Engineer: The target is bacterial translation initiation factor IF-3. What is the site like?

Analyst: It spans a helical stretch, neighbouring strands and loops, and mixes hydrophobic side chains with arginines. The structures and outcomes here are all computed by prediction, not measured in an assay.

Engineer: The target sequence is: MKKKSTTPINNKIYAKEVMLIGSNGEKLGLLSIDEALEEAQKNNLDLVQVSPSDAQPVVCKLLDFGKFQFEKKKSTGGTKKPKKQSLKEIKFRPTTDIGDYNIKLKKIKSFINDGDKTKISVRFRGREILNSNLGLELLNRLRDDLQDIAQVDQEPSLEGRQLLMVLSQIRKK

The starting binder, a nanobody, is: DVQLVESGGGLVQPGGSLRLSCAASESIVATSFMAWYRQGPGEQRELVAVIFPDGETHYADSVKGRFTISRDNAKNMVYLLMSNLRPEDTAVYYCNRLLKEPWGQGTQVTVSS

Numbering is sequential along each chain, with no antibody scheme. Each step is compared with the parent, the best design so far. The first substitution is F33H, in the binder's CDR1, where phenylalanine rests against target L158 and G160. True or false: the variant is predicted to outperform the parent.

Analyst: True, and F33H is carried forward. Histidine keeps those contacts and adds a hydrogen bond to the G160 backbone, though binder L98 loses touch with target S132. A ring that can both pack and hydrogen-bond probably suits this loop, where glycine leaves the backbone accessible.

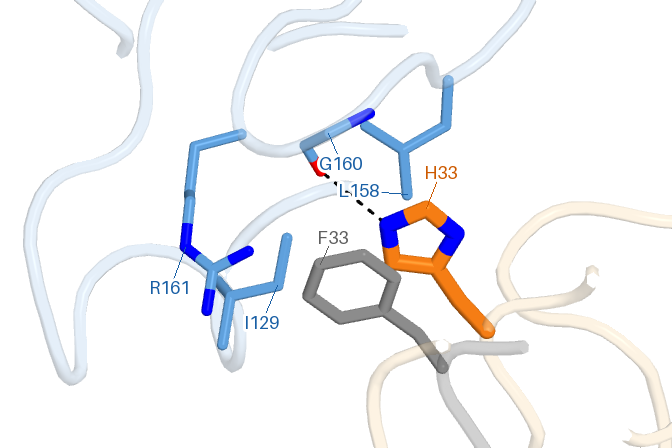
F33H is shown with target I129, L158, G160 and R161, the old side chain in gray, the new in orange and target residues in blue. In every panel, a dashed line is a polar contact in that particular model; only those that persist from model to model count as bonds in the text.

Engineer: In CDR3, L99 touches target S132 and L163. Tell me if L99E compromises predicted binding.

Analyst: Yes, severely. The model no longer places the binder with any confidence, so there are no new contacts to read. Burying a charge against a partly hydrophobic surface is the likely cost.

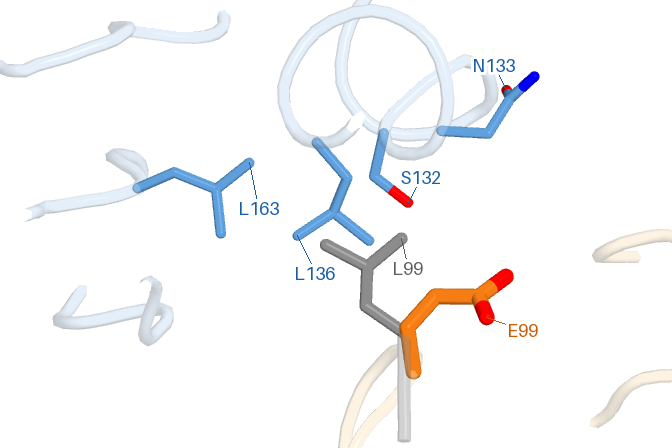
L99E is shown with target S132, N133, L136 and L163.

Engineer: H58, in CDR2, lies against target G126, R127, I129 and L130. With H58E, would you expect a stronger or weaker binder?

Analyst: Neither; it is predicted to be comparable. Glutamate keeps R127 and I129 and forms a salt bridge with target R161, while binder F52 gains contact with target G160. But binder D54 loses its own bridge to R161, so the changes may cancel.

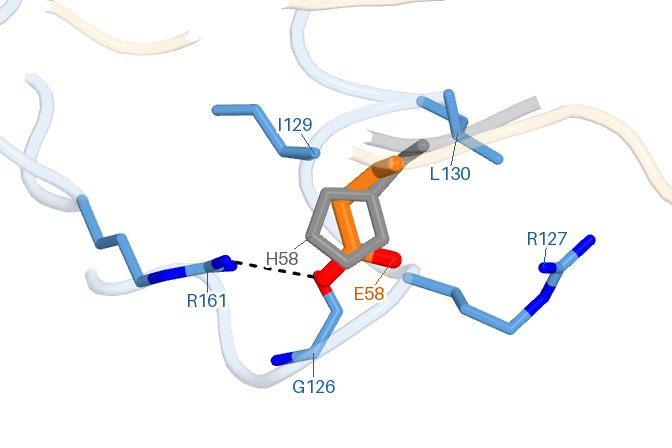
H58E is shown with target G126, R127, I129, L130 and R161.

Engineer: Claim: H58Y, replacing that same histidine, gives a better predicted binder. Agree or disagree?

Analyst: Disagree; it's about equal. Tyrosine covers the same target residues, so the larger ring seems to fit without adding anything.

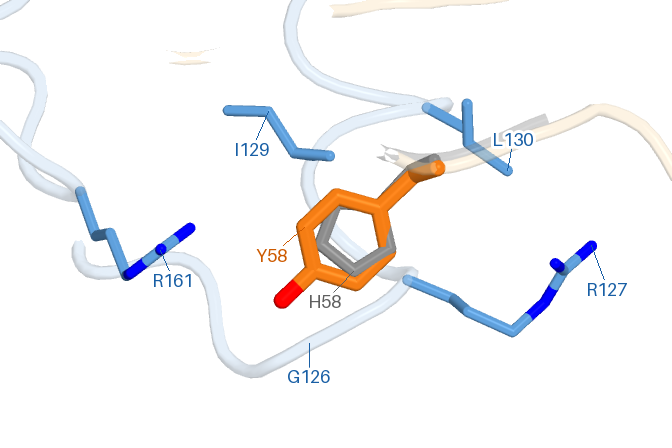
H58Y is shown with target G126, R127, I129, L130 and R161.

Engineer: Next door, binder Y59 makes a backbone hydrogen bond to target R127. True or false: Y59F would outperform the parent in the model.

Analyst: False, the two tie. The bond persists, as it should if the main chain makes it, and the hydroxyl appears dispensable.

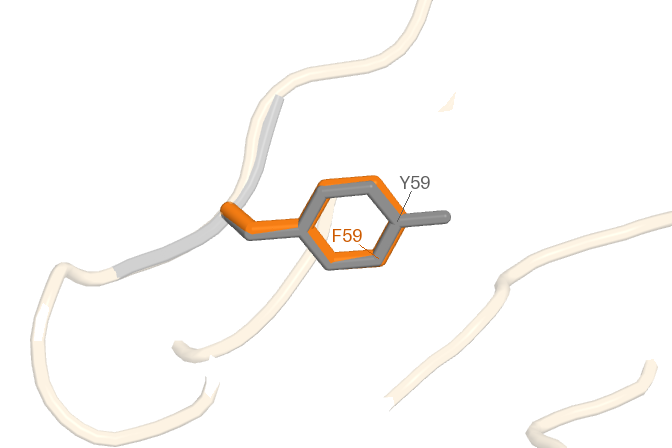
Y59F is shown, with no target residue close enough to be drawn.

Engineer: Back to H58 and its patch of target G126, R127, I129 and L130. Does H58A compromise predicted binding?

Analyst: Yes, it does. Alanine only grazes I129 and L130. Since histidine, tyrosine and glutamate all serve, the position probably needs enough length to reach the patch.

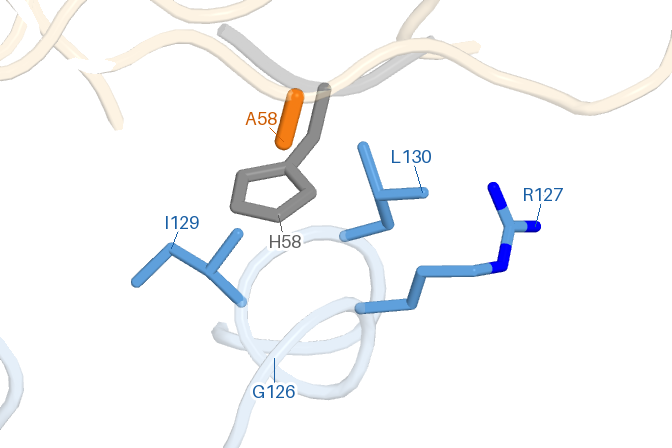
H58A is shown with target G126, R127, I129 and L130.

Engineer: Now H33N with H58Y. H33 touches target L158 and hydrogen-bonds to G160, and H58 covers that same patch. Stronger or weaker in the prediction?

Analyst: Weaker. Asparagine keeps the hydrogen bond but loses the packing against L158 and G160, and binder L99 loses target L163. Y58 keeps the patch and was neutral alone, which points to H33N. The bond seems insufficient without the ring.

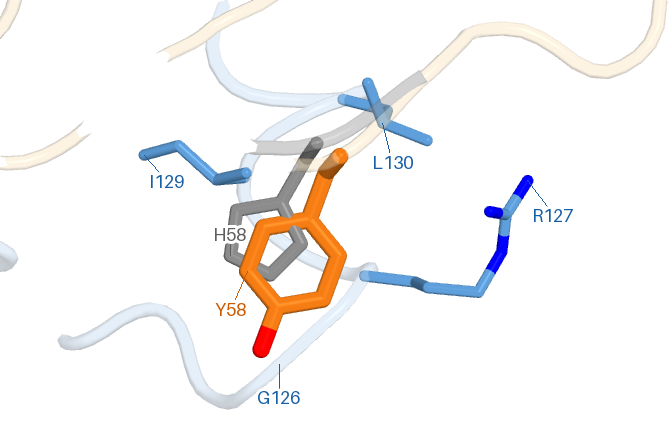
H58Y, from the variant also carrying H33N, is shown with target G126, R127, I129 and L130.

Engineer: D54, in CDR2, forms a salt bridge with target R161, and L99 touches target S132 and L163. Claim: D54N with L99A improves predicted binding.

Analyst: Disagree; it is predicted to bind far worse, and no reliable arrangement of the complex emerges. The pair removes both a charge and most of a hydrophobic side chain. Either could matter, and this step can't separate them.

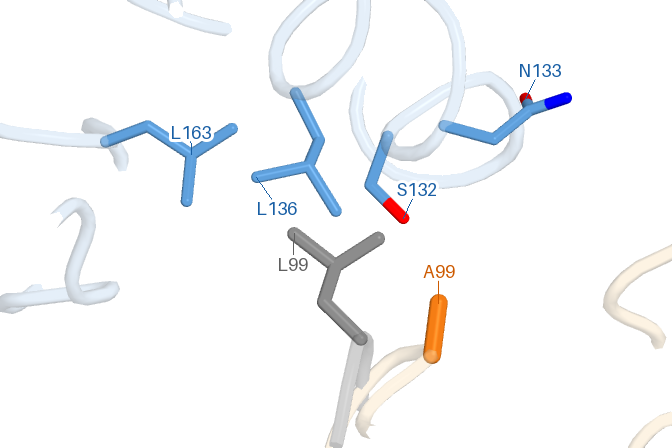
L99A, from the variant also carrying D54N, is shown with target S132, N133, L136 and L163.

Engineer: F52, also in CDR2, sits against target I129 and R161. True or false: F52W is predicted to beat the parent.

Analyst: False, it underperforms by a wide margin. Tryptophan touches the same residues, so the contacts don't explain the drop. Its bulk may be hard to accommodate between the target's helix and loop.

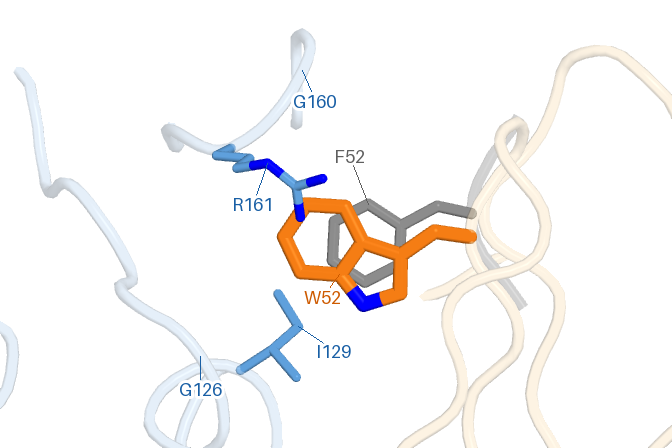
F52W is shown with target G126, I129, G160 and R161.

Engineer: Tell me if Y59R, at the residue whose backbone bonds to target R127, compromises predicted binding.

Analyst: No, it stays intact, and so does the bond. Even a positive charge is tolerated, suggesting this side chain contributes little.

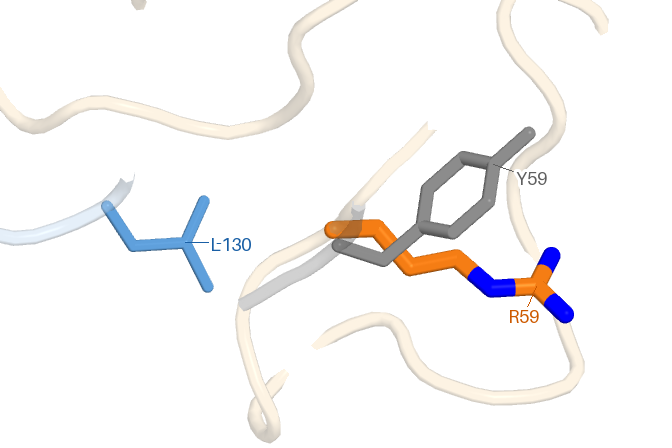
Y59R is shown with target L130.

Engineer: Take F52L with H58E. F52 touches target I129 and R161, while H58 touches G126, R127, I129 and L130. Would you expect a stronger or weaker binder?

Analyst: Stronger in the prediction, and both substitutions join F33H in the parent. L52 keeps R161 but gives up I129. E58 covers the whole patch and bridges to R161, as binder D54 loses its bridge. Binder L99 also gains target L158. H58E alone was a tie, so the gain needs F52L, either by itself or in combination. Perhaps the smaller leucine lets glutamate settle against the target.

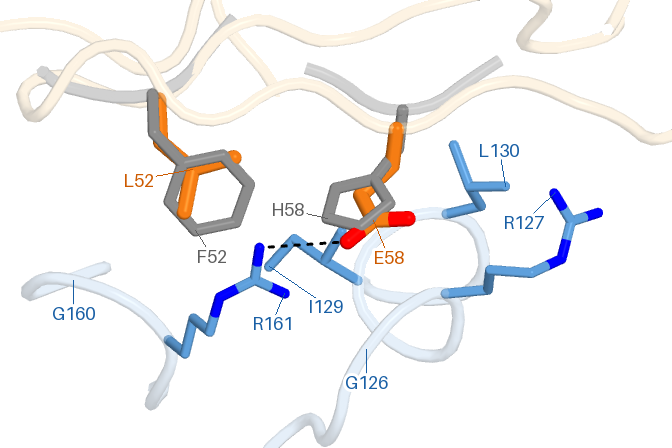
H58E and F52L are shown with target G126, R127, I129, L130, G160 and R161.

Engineer: E56, in CDR2, also forms a salt bridge with target R161. Claim: E56Y is a better predicted binder than this new parent.

Analyst: Disagree; it's about equal. Tyrosine lies against target G126 and R161. Binder D54 regains its bridge to R161, and E58 switches its bridge to R127. The neighbouring acids appear to cover for one another.

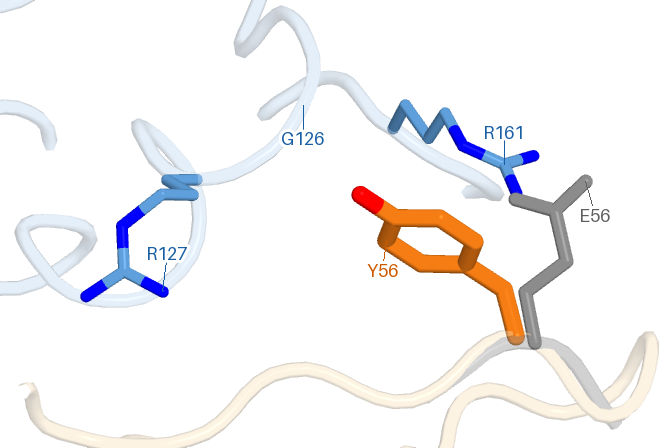
E56Y is shown with target G126, R127 and R161.

Engineer: L99 now touches target S132, N133, L136, L158 and L163. True or false: L99F would outperform the parent in the model.

Analyst: False, it underperforms. Phenylalanine keeps those contacts except N133, and binder L98 loses target I129. Hydrophobicity alone seems insufficient here: the larger, flat ring may fit less well and disturb its neighbour.

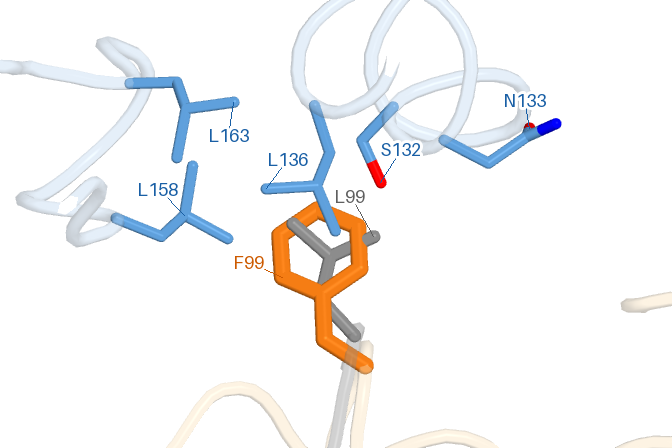
L99F is shown with target S132, N133, L136, L158 and L163.

Engineer: Y59 has its backbone bond to target R127, and L98, in CDR3, touches target I129, S132 and L158. Does Y59D with L98T compromise predicted binding?

Analyst: Yes. D59 keeps the bond and adds a salt bridge to R127, and binder H33 gains target E159. But T98 only brushes S132 and L158, and binder L99 loses L158. Given how tolerant position 59 has been, I suspect the lost hydrophobic packing, though neither substitution is isolated.

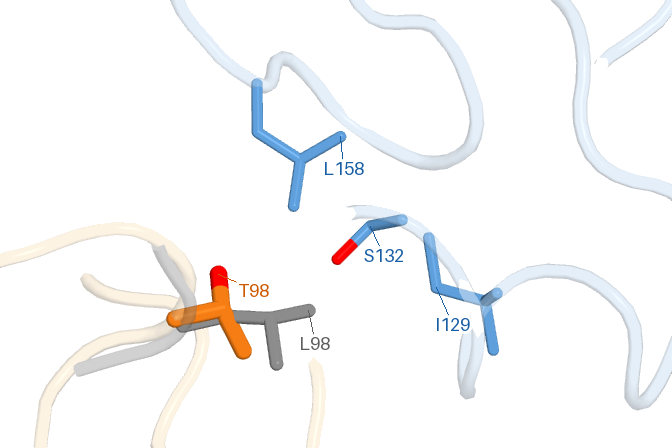
L98T, from the variant also carrying Y59D, is shown with target I129, S132 and L158.

Engineer: What about L99D, at the leucine lying among target S132, N133, L136, L158 and L163? Stronger or weaker in the prediction?

Analyst: Much weaker. Aspartate makes no lasting contact, and binder L98 loses target I129 and L158. As with glutamate, a charge probably sits poorly among these leucines, and the damage extends to the adjacent residue.

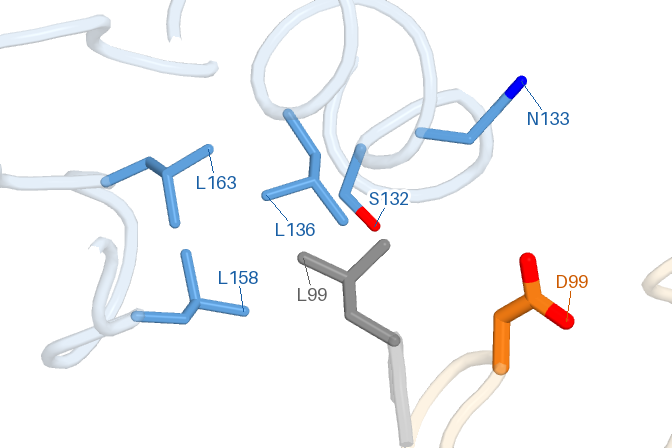
L99D is shown with target S132, N133, L136, L158 and L163.

Engineer: E101, in CDR3, has no consistent contact with the target. Claim: E101T improves predicted binding.

Analyst: Disagree; it's about equal. Threonine doesn't engage the target either. Binder E58 gains some packing against target R161, to no evident benefit.

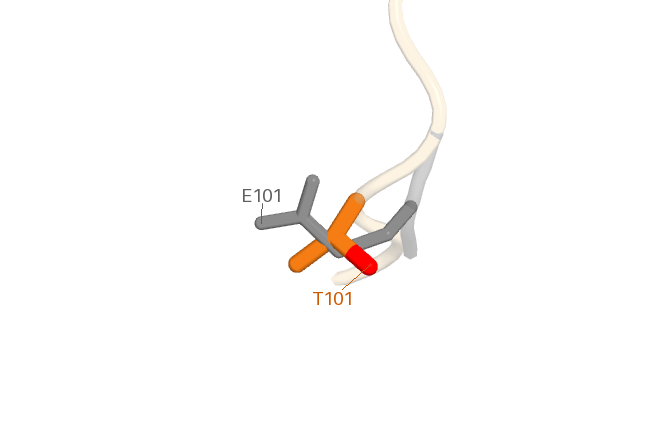
E101T is shown, with no target residue close enough to be drawn.

Engineer: S32, in CDR1, also makes no stable contact. True or false: S32N is predicted to outperform the parent.

Analyst: False, they tie. Asparagine likewise stays off the target, which probably explains the indifference.

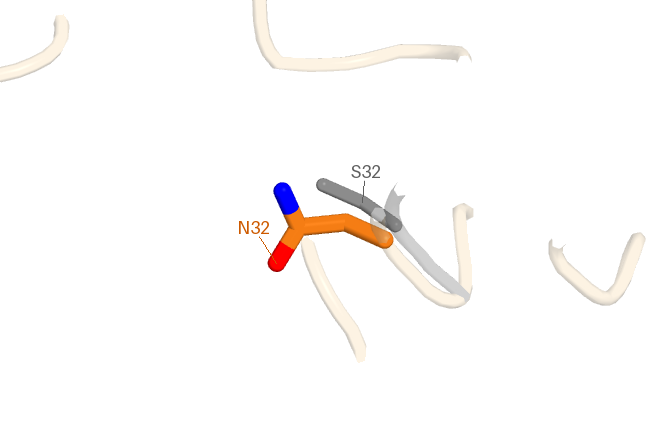
S32N is shown, with no target residue close enough to be drawn.

Engineer: Combine S32N with E56Y, changing that idle serine and the glutamate bridging to target R161. Is predicted binding compromised?

Analyst: No, it is about the same. N32 remains uninvolved and Y56 touches target G126 and R161. Binder D54 again bridges to R161 while E58 turns to R127, just as with E56Y alone.

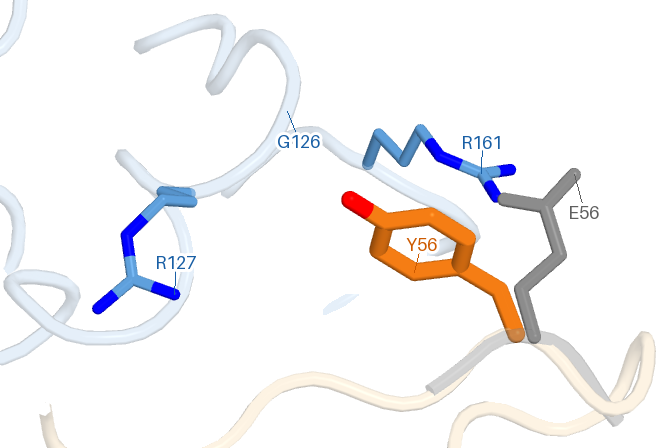
E56Y, from the variant also carrying S32N, is shown with target G126, R127 and R161.

Engineer: Which design comes out best overall?

Analyst: The one carrying F33H, F52L and H58E. It is predicted to bind far better than the start, though confidence in the modelled interface is only moderate. Its sequence is: DVQLVESGGGLVQPGGSLRLSCAASESIVATSHMAWYRQGPGEQRELVAVILPDGETEYADSVKGRFTISRDNAKNMVYLLMSNLRPEDTAVYYCNRLLKEPWGQGTQVTVSS

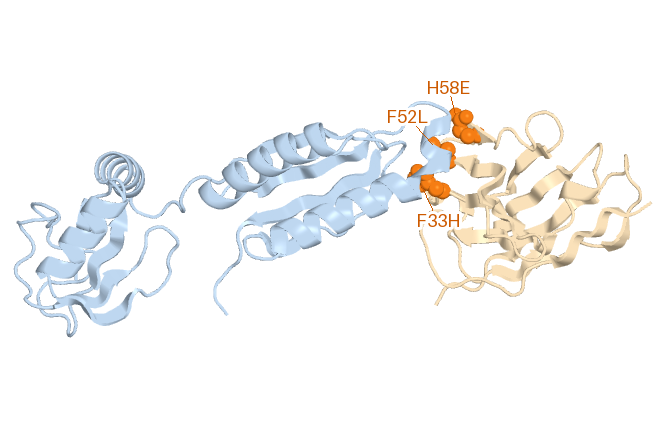
The whole final complex is shown, with the target in pale blue, the binder in pale orange and side chains that differ from the start as orange spheres.

Engineer: So what does this target want from a binder?

Analyst: The predictions favor leucine at binder position 99, against target L136, L158 and L163, with L98 beside it covering I129 and L158. At 33 they favor histidine, which both packs and bonds to the G160 backbone. In CDR2 they favor leucine at 52 together with glutamate at 58, which spans the patch from G126 to L130 and pairs with R161.

Acids near the target's arginines recur, including framework D61 at R127, but those at 54, 56 and 58 seem able to trade roles. Framework L47 touches target L130, though its importance is untested. Position 59 contributes mainly its backbone, and 32 and 101 tolerate the substitutions tried.

The predictions argue against acids or phenylalanine at 99, tryptophan at 52 and alanine at 58. Less certainly, because they come paired with other substitutions, they also discourage asparagine at 33, threonine at 98 and alanine at 99.